# Nanobody designs against a Bdellovibrionota acylphosphatase

The starting design was a 118-residue nanobody (VHH), modelled against a helix and the neighbouring strands of an acylphosphatase from Bdellovibrionota. All structures and binding effects described here were computed, and none was measured.

Target sequence: MLQMTLIIKGKVQRVGFRYSVVDFVHSEKLPIVGHVRNMPDGSVHVIAQGDIEALKELHRFCTKGPPRAEVREVEQDLIQINKAEFSDFVVLAD

Starting nanobody: EVQLVESGGGLVQPGGSLRLSCAASDYSLTGSIRGWYRQAPGKGREFVAAILRNNNTVYADSVKGRFTISRDNSKNTVYLQMNSLRAEDTAVYYCAANWRNVFYWRYWGQGTQVTVSS

In silico complex, binder last:
């Protein structure tokens, strides 16, 4: 099992980004747990745990985001983990 | 033109070991993200392992603990050490390279056959 961390930069806050990520994970039934949150520097951070193919689909969505978003950069990190550390995929409050 | 060339494939018995190599023809890929995929007959291409720019390594669950990815930047070469081989490891193994992330691979090798059979 893998953990992906995304740092999403651009016009990505106050455009429905976080909720669109959660909607994507749930509507596509991706076997991903973790969360998405706004950061004080204007970026959106994603922590996602799952298999490589599910994480690829989530990454693809996050490079575009919802219609009002303007994604300029997505930084990615990936690490090996033994087990899931979350129970669902949720938005975390500011 | 950047080329990736795999070697080290072959026929091996279950429980055996093989070491695959992937040499890049150009040092422009030194320190890049490198990975291994495999494709069995009639199946889609499957992720095996990757080594990231920071040298972190990640594995598919099916090979974790049996396979080890490593690299030697002085030779511009990436290796896949495969131990405790099983029949289900039979596939064509492809190496790949990219600078950005582990999902979108720009360069691919031609593949090397690994056959695990008693």
């Amino acid at each position: 099992m893998l953990q992906m961390t995304l740092i999403i930069k651009g016009k990505v806050q106050r455009v429905g980004f976080r909720y669109s990520v959660v909607d994507f994970v749930h509507s596509e039934k991706l076997p991903i747990v973790g969360h998405v949150r706004n950061m004080p520097d204007g970026s959106v951070h994603v922590i996602a745990q799952g298999d490589i193919e599910a994480l690829k689909e989530l990454h693809r969505f996050c490079t575009k985001g919802p219609p009002r978003a303007e994604v300029r950069e997505v930084e990615q990190d990936l690490i090996q983990i033994n087990k899931a550390e979350f129970s669902d995929f949720v938005v975390l409050a500011d | 033109e950047v080329q990736l060339v795999e070697s080290g494939g072959g026929l091996v018995q279950p429980g055996g070991s093989l070491r695959l190599s992937c040499a890049a023809s150009d040092y422009s890929l030194t320190g890049s993200i490198r990975g291994w995929y495999r494709q069995a007959p009639g199946k889609g291409r499957e992720f095996v392992a990757a080594i990231l720019r920071n040298n972190n390594t990640v594995y598919a669950d099916s090979v974790k603990g049996r396979f080890t990815i490593s690299r030697d930047n002085s030779k511009n070469t990436v290796y896949l050490q495969m131990n405790s081989l099983r029949a289900e490891d039979t596939a064509v193994y492809y190496c790949a390279a990219n600078w950005r992330n582990v999902f979108y691979w720009r360069y691919w090798g031609q593949g090397t056959q690994v056959t695990v059979s008693s």

Residues are numbered sequentially along each chain, without an antibody numbering scheme. The nanobody's CDR2 lay along the target strand running from Q76 to I81, where L52 and V58 rested on target L78 and Y59 made a backbone hydrogen bond to target Q80. In CDR3, V102 also met target L78, and F103 sat between the target's helix and strands. From the framework, F47 touched target I52, D61 hydrogen-bonded to the backbone of target M1, and K64 reached target Q80 and N82.

Each design was built on and compared with the template, meaning the best design up to that point. All replacements were in the nanobody.

Design 1. Y104N replaced a CDR3 tyrosine that only grazed target K56, H59 and R60. The design ranked higher and became the template. N104 merely brushed target H59, but nanobody N101 now lay against target Q76, and V102 gained a backbone hydrogen bond to that residue. Removing a bulky, little-used ring may have let the loop settle closer to the strand.

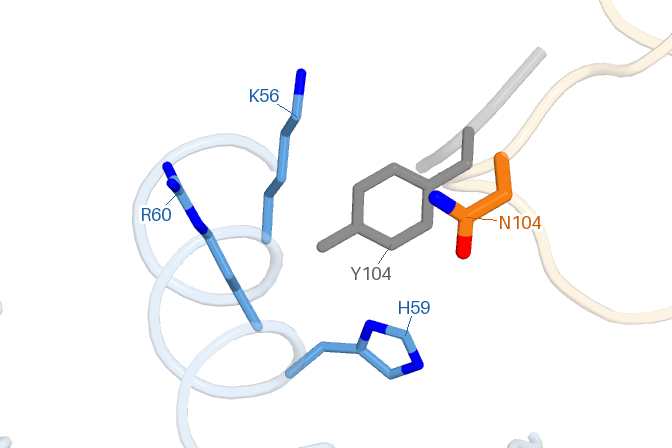
Y104N is shown near target K56, H59 and R60, with the old side chain gray, the new one orange and target residues blue. Here and below, any dashes link polar atoms that lie close in one sampled model; some don't hold up in repeat predictions, and the text doesn't count them.

Design 2. L52R and V58P changed two CDR2 residues that rested on target L78, with V58 also touching target L2 and I79. The result was a large predicted loss. No reliable pose emerged, so there were no contacts to compare. Arginine would bring a charge to a nonpolar patch, and proline could distort the backbone beside the bond to target Q80. Either might have been responsible.

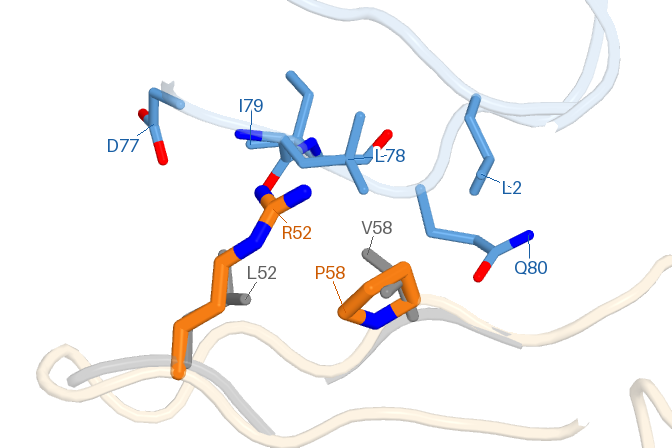
V58P and L52R are overlaid on the template's pose, beside target L2 and D77 to Q80.

Design 3. L52Q and N56H, both in CDR2, replaced the leucine on target L78 and an asparagine in faint contact with target I79. The pair was predicted to be beneficial and was carried forward. Q52 still leaned on target L78 and added a hydrogen bond to its backbone, while H56 hydrogen-bonded to target D77 and lay against I79. Nanobody N54 also gained a bond to target D77 and N101 reached target H59, although K64 lost its bond to target N82. The gain probably came from satisfying polar groups along the strand while keeping its nonpolar side chains covered.

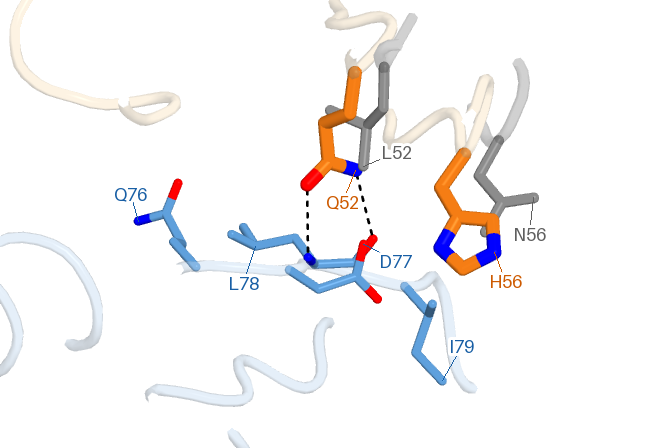
L52Q and N56H are shown with target Q76, D77, L78 and I79.

Design 4. V58Y replaced the CDR2 valine on target L2, L78 and I79, and N101R replaced the CDR3 asparagine against target H59 and Q76. This design ranked far lower than the template. It could not be placed on the target with confidence. Both new side chains were much larger, so crowding was plausible at either site.

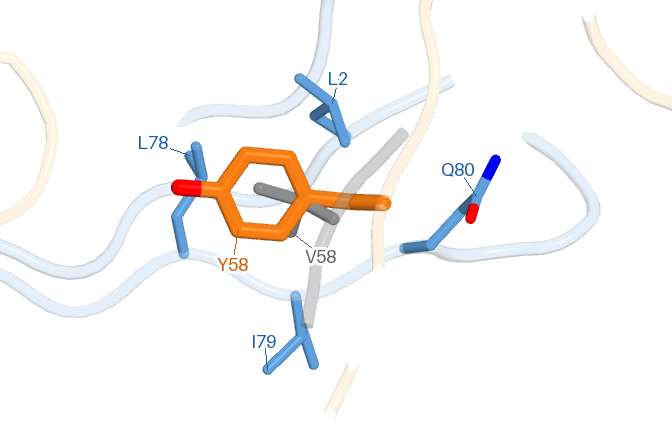
V58Y is shown with target L2, L78, I79 and Q80.

Design 5. In CDR2, N54L replaced an asparagine hydrogen-bonded to target D77, and T57S shortened a residue that scarcely reached target Q80. A predicted loss followed. L54 had no stable contact with the target, while S57 stayed as marginal as the threonine. Leucine's side chain cannot donate a hydrogen bond to aspartate, which made position 54 the likelier cause.

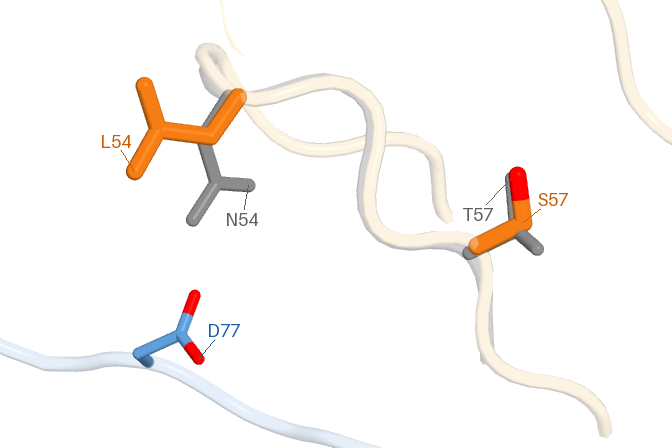
N54L and T57S are shown with target D77.

Design 6. V58I enlarged the CDR2 valine on target L2, L78 and I79, and Y59F removed the hydroxyl from the tyrosine whose backbone bonded to target Q80. Together they gave a predicted gain, and this design became the template. Both positions kept the same partners, so the contacts did not explain the improvement. A slightly more hydrophobic surface may have suited this part of the strand.

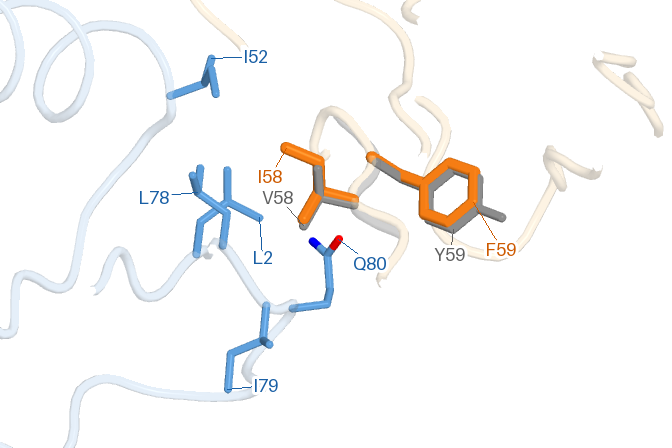
V58I and Y59F are shown with target L2, I52, L78, I79 and Q80.

Design 7. F103M replaced the CDR3 ring that sat among target M4, I52, L55, K56, H59 and Q76. On its own, it was predicted to be strongly deleterious. Methionine kept most of those neighbours and added target L78, but no longer reached M4. A thin, flexible chain probably filled this largely nonpolar pocket less well than a flat, rigid ring.

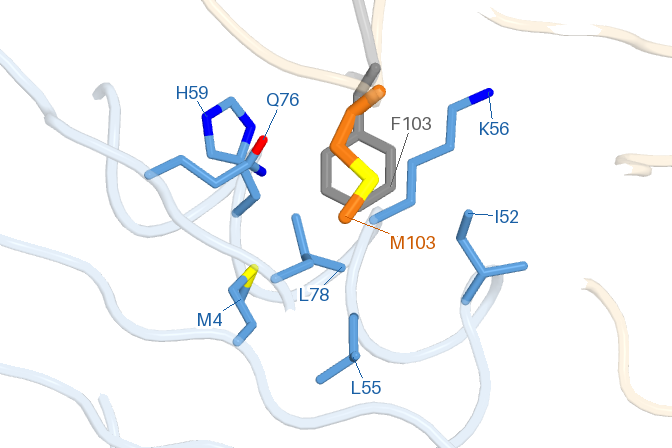
F103M is shown among target M4, I52, L55, K56, H59, Q76 and L78.

Design 8. I58V restored valine at the CDR2 position on target L2, L78 and I79, and N104D put a charge on the CDR3 residue that brushed target H59. The pair was predicted to be neutral, and the template stayed. Neither position changed its contacts. Unless two effects cancelled, valine served about as well as isoleucine at 58, and the peripheral position 104 tolerated an acid.

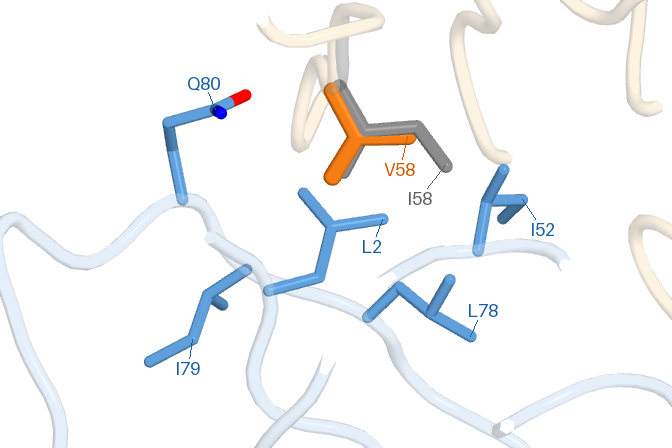
I58V is shown with target L2, I52, L78, I79 and Q80.

Design 9. H56N and F59Y returned two CDR2 positions to their starting residues. The histidine had hydrogen-bonded to target D77 and rested on D77 and I79, and the phenylalanine had bonded through its backbone to target Q80. The design ranked lower. N56 only skimmed target D77, L78 and I79, whereas Y59 kept the backbone bond. Losing the histidine's contacts was the most visible explanation, though the restored hydroxyl may also have cost something.

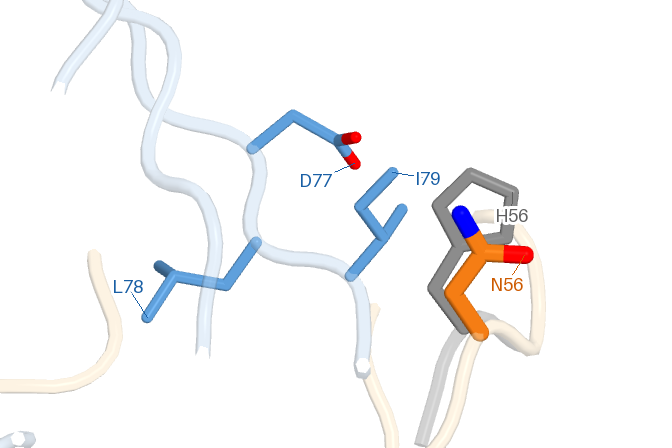
H56N is shown with target D77, L78 and I79.

Design 10. I58L changed the branching of the CDR2 side chain on target L2, L78 and I79, and F103Y added a hydroxyl to the CDR3 ring in the pocket. The predicted loss was large. L58 touched target L78 and Q80 but left L2 and I79. Y103 hydrogen-bonded to target H59 and Q76 but lost M4 and L55. The framework contacts of nanobody F47, D61 and K64 also disappeared. The whole nanobody seemed to have shifted, and the new hydrogen bonds apparently did not compensate.

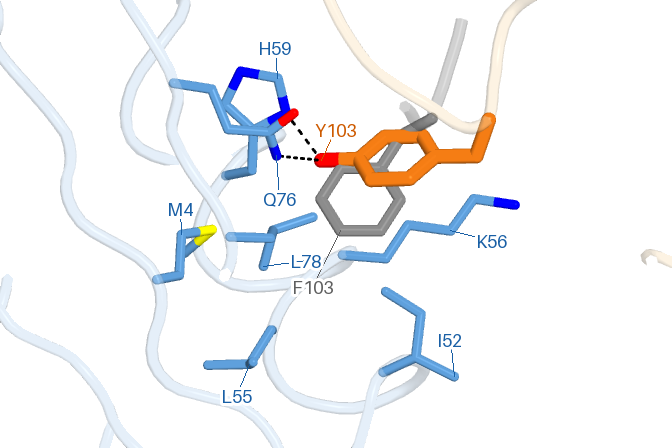
F103Y is shown among target M4, I52, L55, K56, H59, Q76 and L78.

Design 11. N54P replaced the CDR2 asparagine bonded to target D77, and F103Y again changed the ring between the target's helix and strands. The combination ranked far below the template. Its placement was too uncertain for contacts to be assigned. Proline would remove a hydrogen-bond donor and constrain the loop, but its effect could not be separated from the tyrosine's.

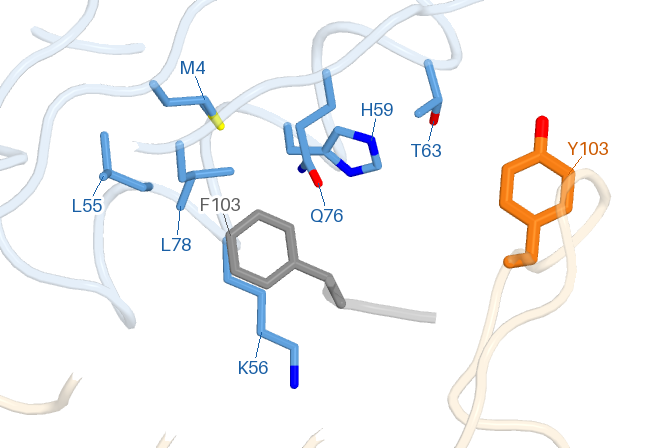
F103Y is overlaid on the template's pose, near target M4, L55, K56, H59, T63, Q76 and L78.

Design 12. V102T altered the CDR3 valine that lay on target L78 and made a backbone bond to target Q76, and F103W enlarged the pocket ring next to it. These replacements were predicted to be strongly deleterious. T102 kept its contacts and added a hydrogen bond to target Q76, and W103 kept all of phenylalanine's neighbours and added target L78. Only the bond from nanobody D61 to target M1 was lost, which hardly accounted for the result. An oversized ring or a hydroxyl beside target L78 may have been unfavorable.

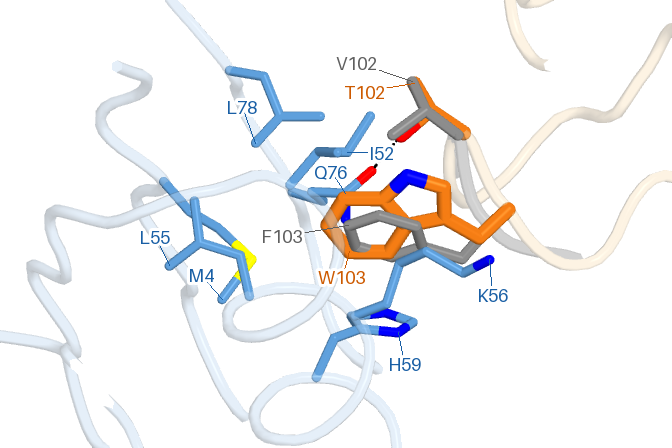
F103W and V102T are shown with target M4, I52, L55, K56, H59, Q76 and L78.

Design 13. F59S removed the CDR2 ring at the position bonded to target Q80, and N101L replaced the CDR3 asparagine against target H59 and Q76. A large predicted loss resulted. S59 kept the backbone bond, and L101 touched only target Q76. Nanobody V102 now also pressed on target Q76, while F103 lost contact with target M4 and Q76. One replacement or both may have unseated that phenylalanine.

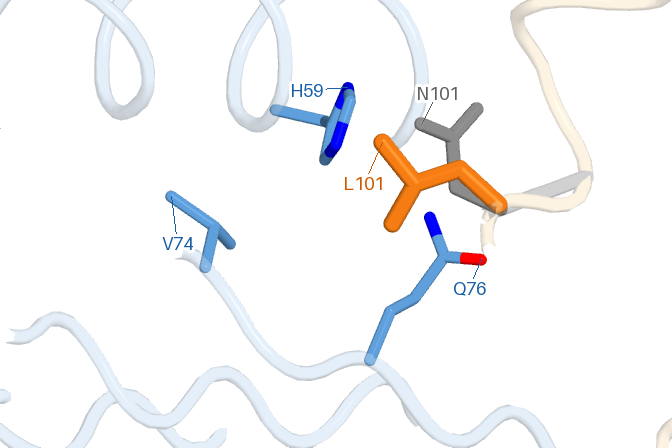
N101L is shown with target H59, V74 and Q76.

Design 14. T57L replaced the CDR2 threonine that grazed target Q80, and I58S replaced the isoleucine on target L2, L78 and I79. The design ranked much lower. The prediction gave no dependable arrangement of the complex. Serine is too small and polar to cover that hydrophobic patch well, so position 58 was the likelier cause.

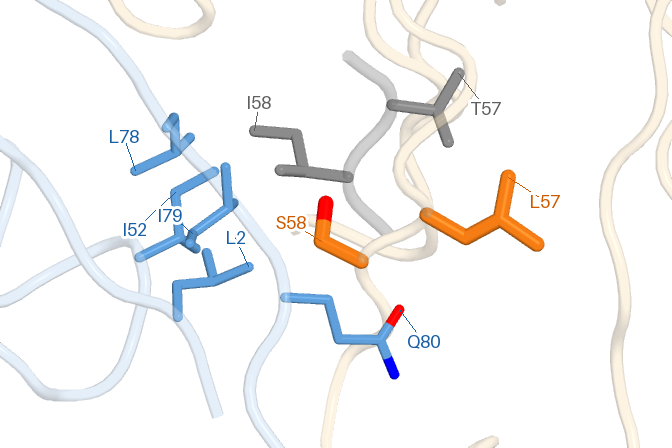
I58S and T57L are shown with target L2, I52, L78, I79 and Q80.

Design 15. F103Y was made alone, at the CDR3 ring surrounded by target M4, I52, L55, K56, H59 and Q76. It produced a predicted loss. Y103 kept its other neighbours but lost target L55 and formed no hydrogen bond, suggesting that the pocket accommodated a hydroxyl poorly. The loss was smaller than in designs 10 and 11, so I58L and N54P probably added to the damage there.

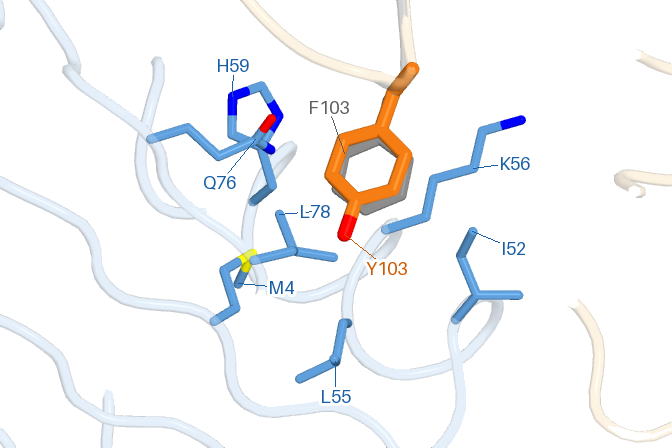
The single replacement F103Y is shown among target M4, I52, L55, K56, H59, Q76 and L78.

Design 16. T57F put an aromatic ring in place of the CDR2 threonine that scarcely met target Q80. It ranked about level with the template and was not kept. F57 made the same faint contact, so this side chain probably pointed away from the interface. That tolerance supported attributing the losses in designs 5 and 14 mainly to N54L and I58S.

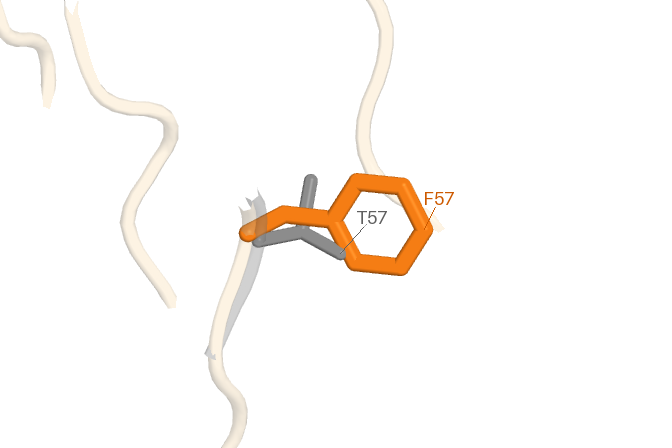
T57F is shown with no target residue close enough to be drawn.

Design 17. In CDR2, H56K replaced the histidine on target D77 and I79, and F59N replaced the phenylalanine whose backbone bonded to target Q80. The pair was predicted to be deleterious. K56 formed a salt bridge with target D77 and still lay on I79, and N59 kept the backbone bond. The contacts offered no clear cause. An exposed salt bridge may have been worth less than the histidine's fit, or the ring at 59 may have supported the nanobody's own structure.

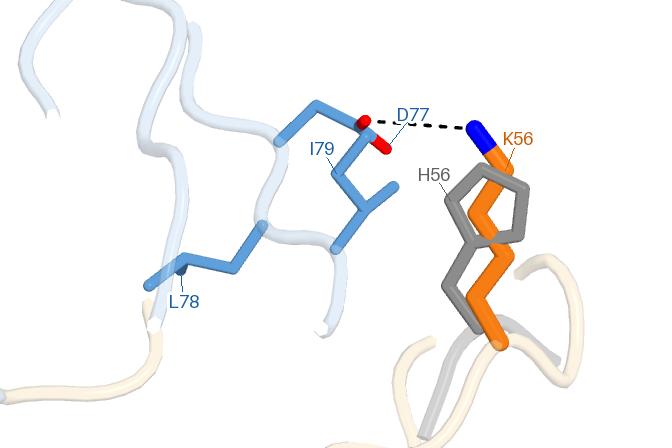
H56K is shown with target D77, L78 and I79.

The best design overall was design 6, which carried L52Q, N56H, V58I, Y59F and Y104N. It ranked far higher than the starting design, and its interface was predicted with confidence.

Final nanobody: EVQLVESGGGLVQPGGSLRLSCAASDYSLTGSIRGWYRQAPGKGREFVAAIQRNNHTIFADSVKGRFTISRDNSKNTVYLQMNSLRAEDTAVYYCAANWRNVFNWRYWGQGTQVTVSS

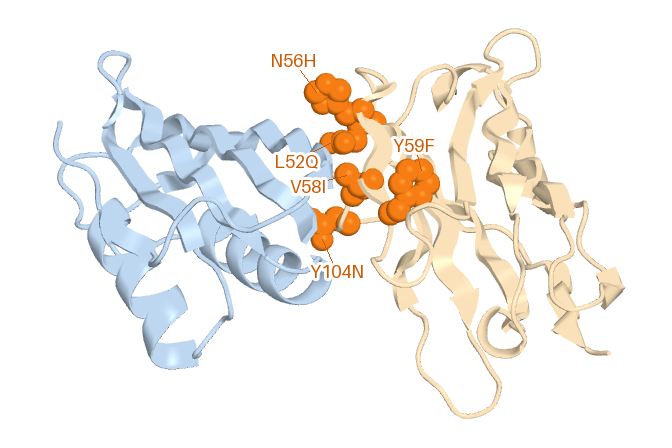
The whole final complex is shown with the target pale blue, the nanobody pale orange and the side chains that differ from the start as orange spheres.

The predictions favored a binder that filled the pocket between the target's helix and strands and followed the strand from Q76 to Q80. For the pocket they favored phenylalanine at nanobody position 103. Methionine and tyrosine each ranked lower alone, as did tryptophan paired with V102T. The best design supported this ring with N101 and V102 against target Q76, and a small polar residue was preferred to tyrosine at 104.

Along the strand, the predictions favored neutral hydrogen-bonding side chains, with nanobody Q52 bonding to the backbone of target L78, and N54 and H56 to target D77. Position 58 suited isoleucine or valine over target L2, L78 and I79. Position 59 bonded to target Q80 through its backbone and did best as phenylalanine, although it was never varied alone. Position 57 appeared permissive, and framework F47, D61 and K64 contributed contacts but were untested.

The predictions argued against proline in CDR2, arginine at 52 or 101, leucine at 54 or 101, and a polar, bulky or differently branched residue at 58, though all of these were seen only in pairs. Extra hydrogen bonds or a salt bridge did not by themselves bring a predicted gain.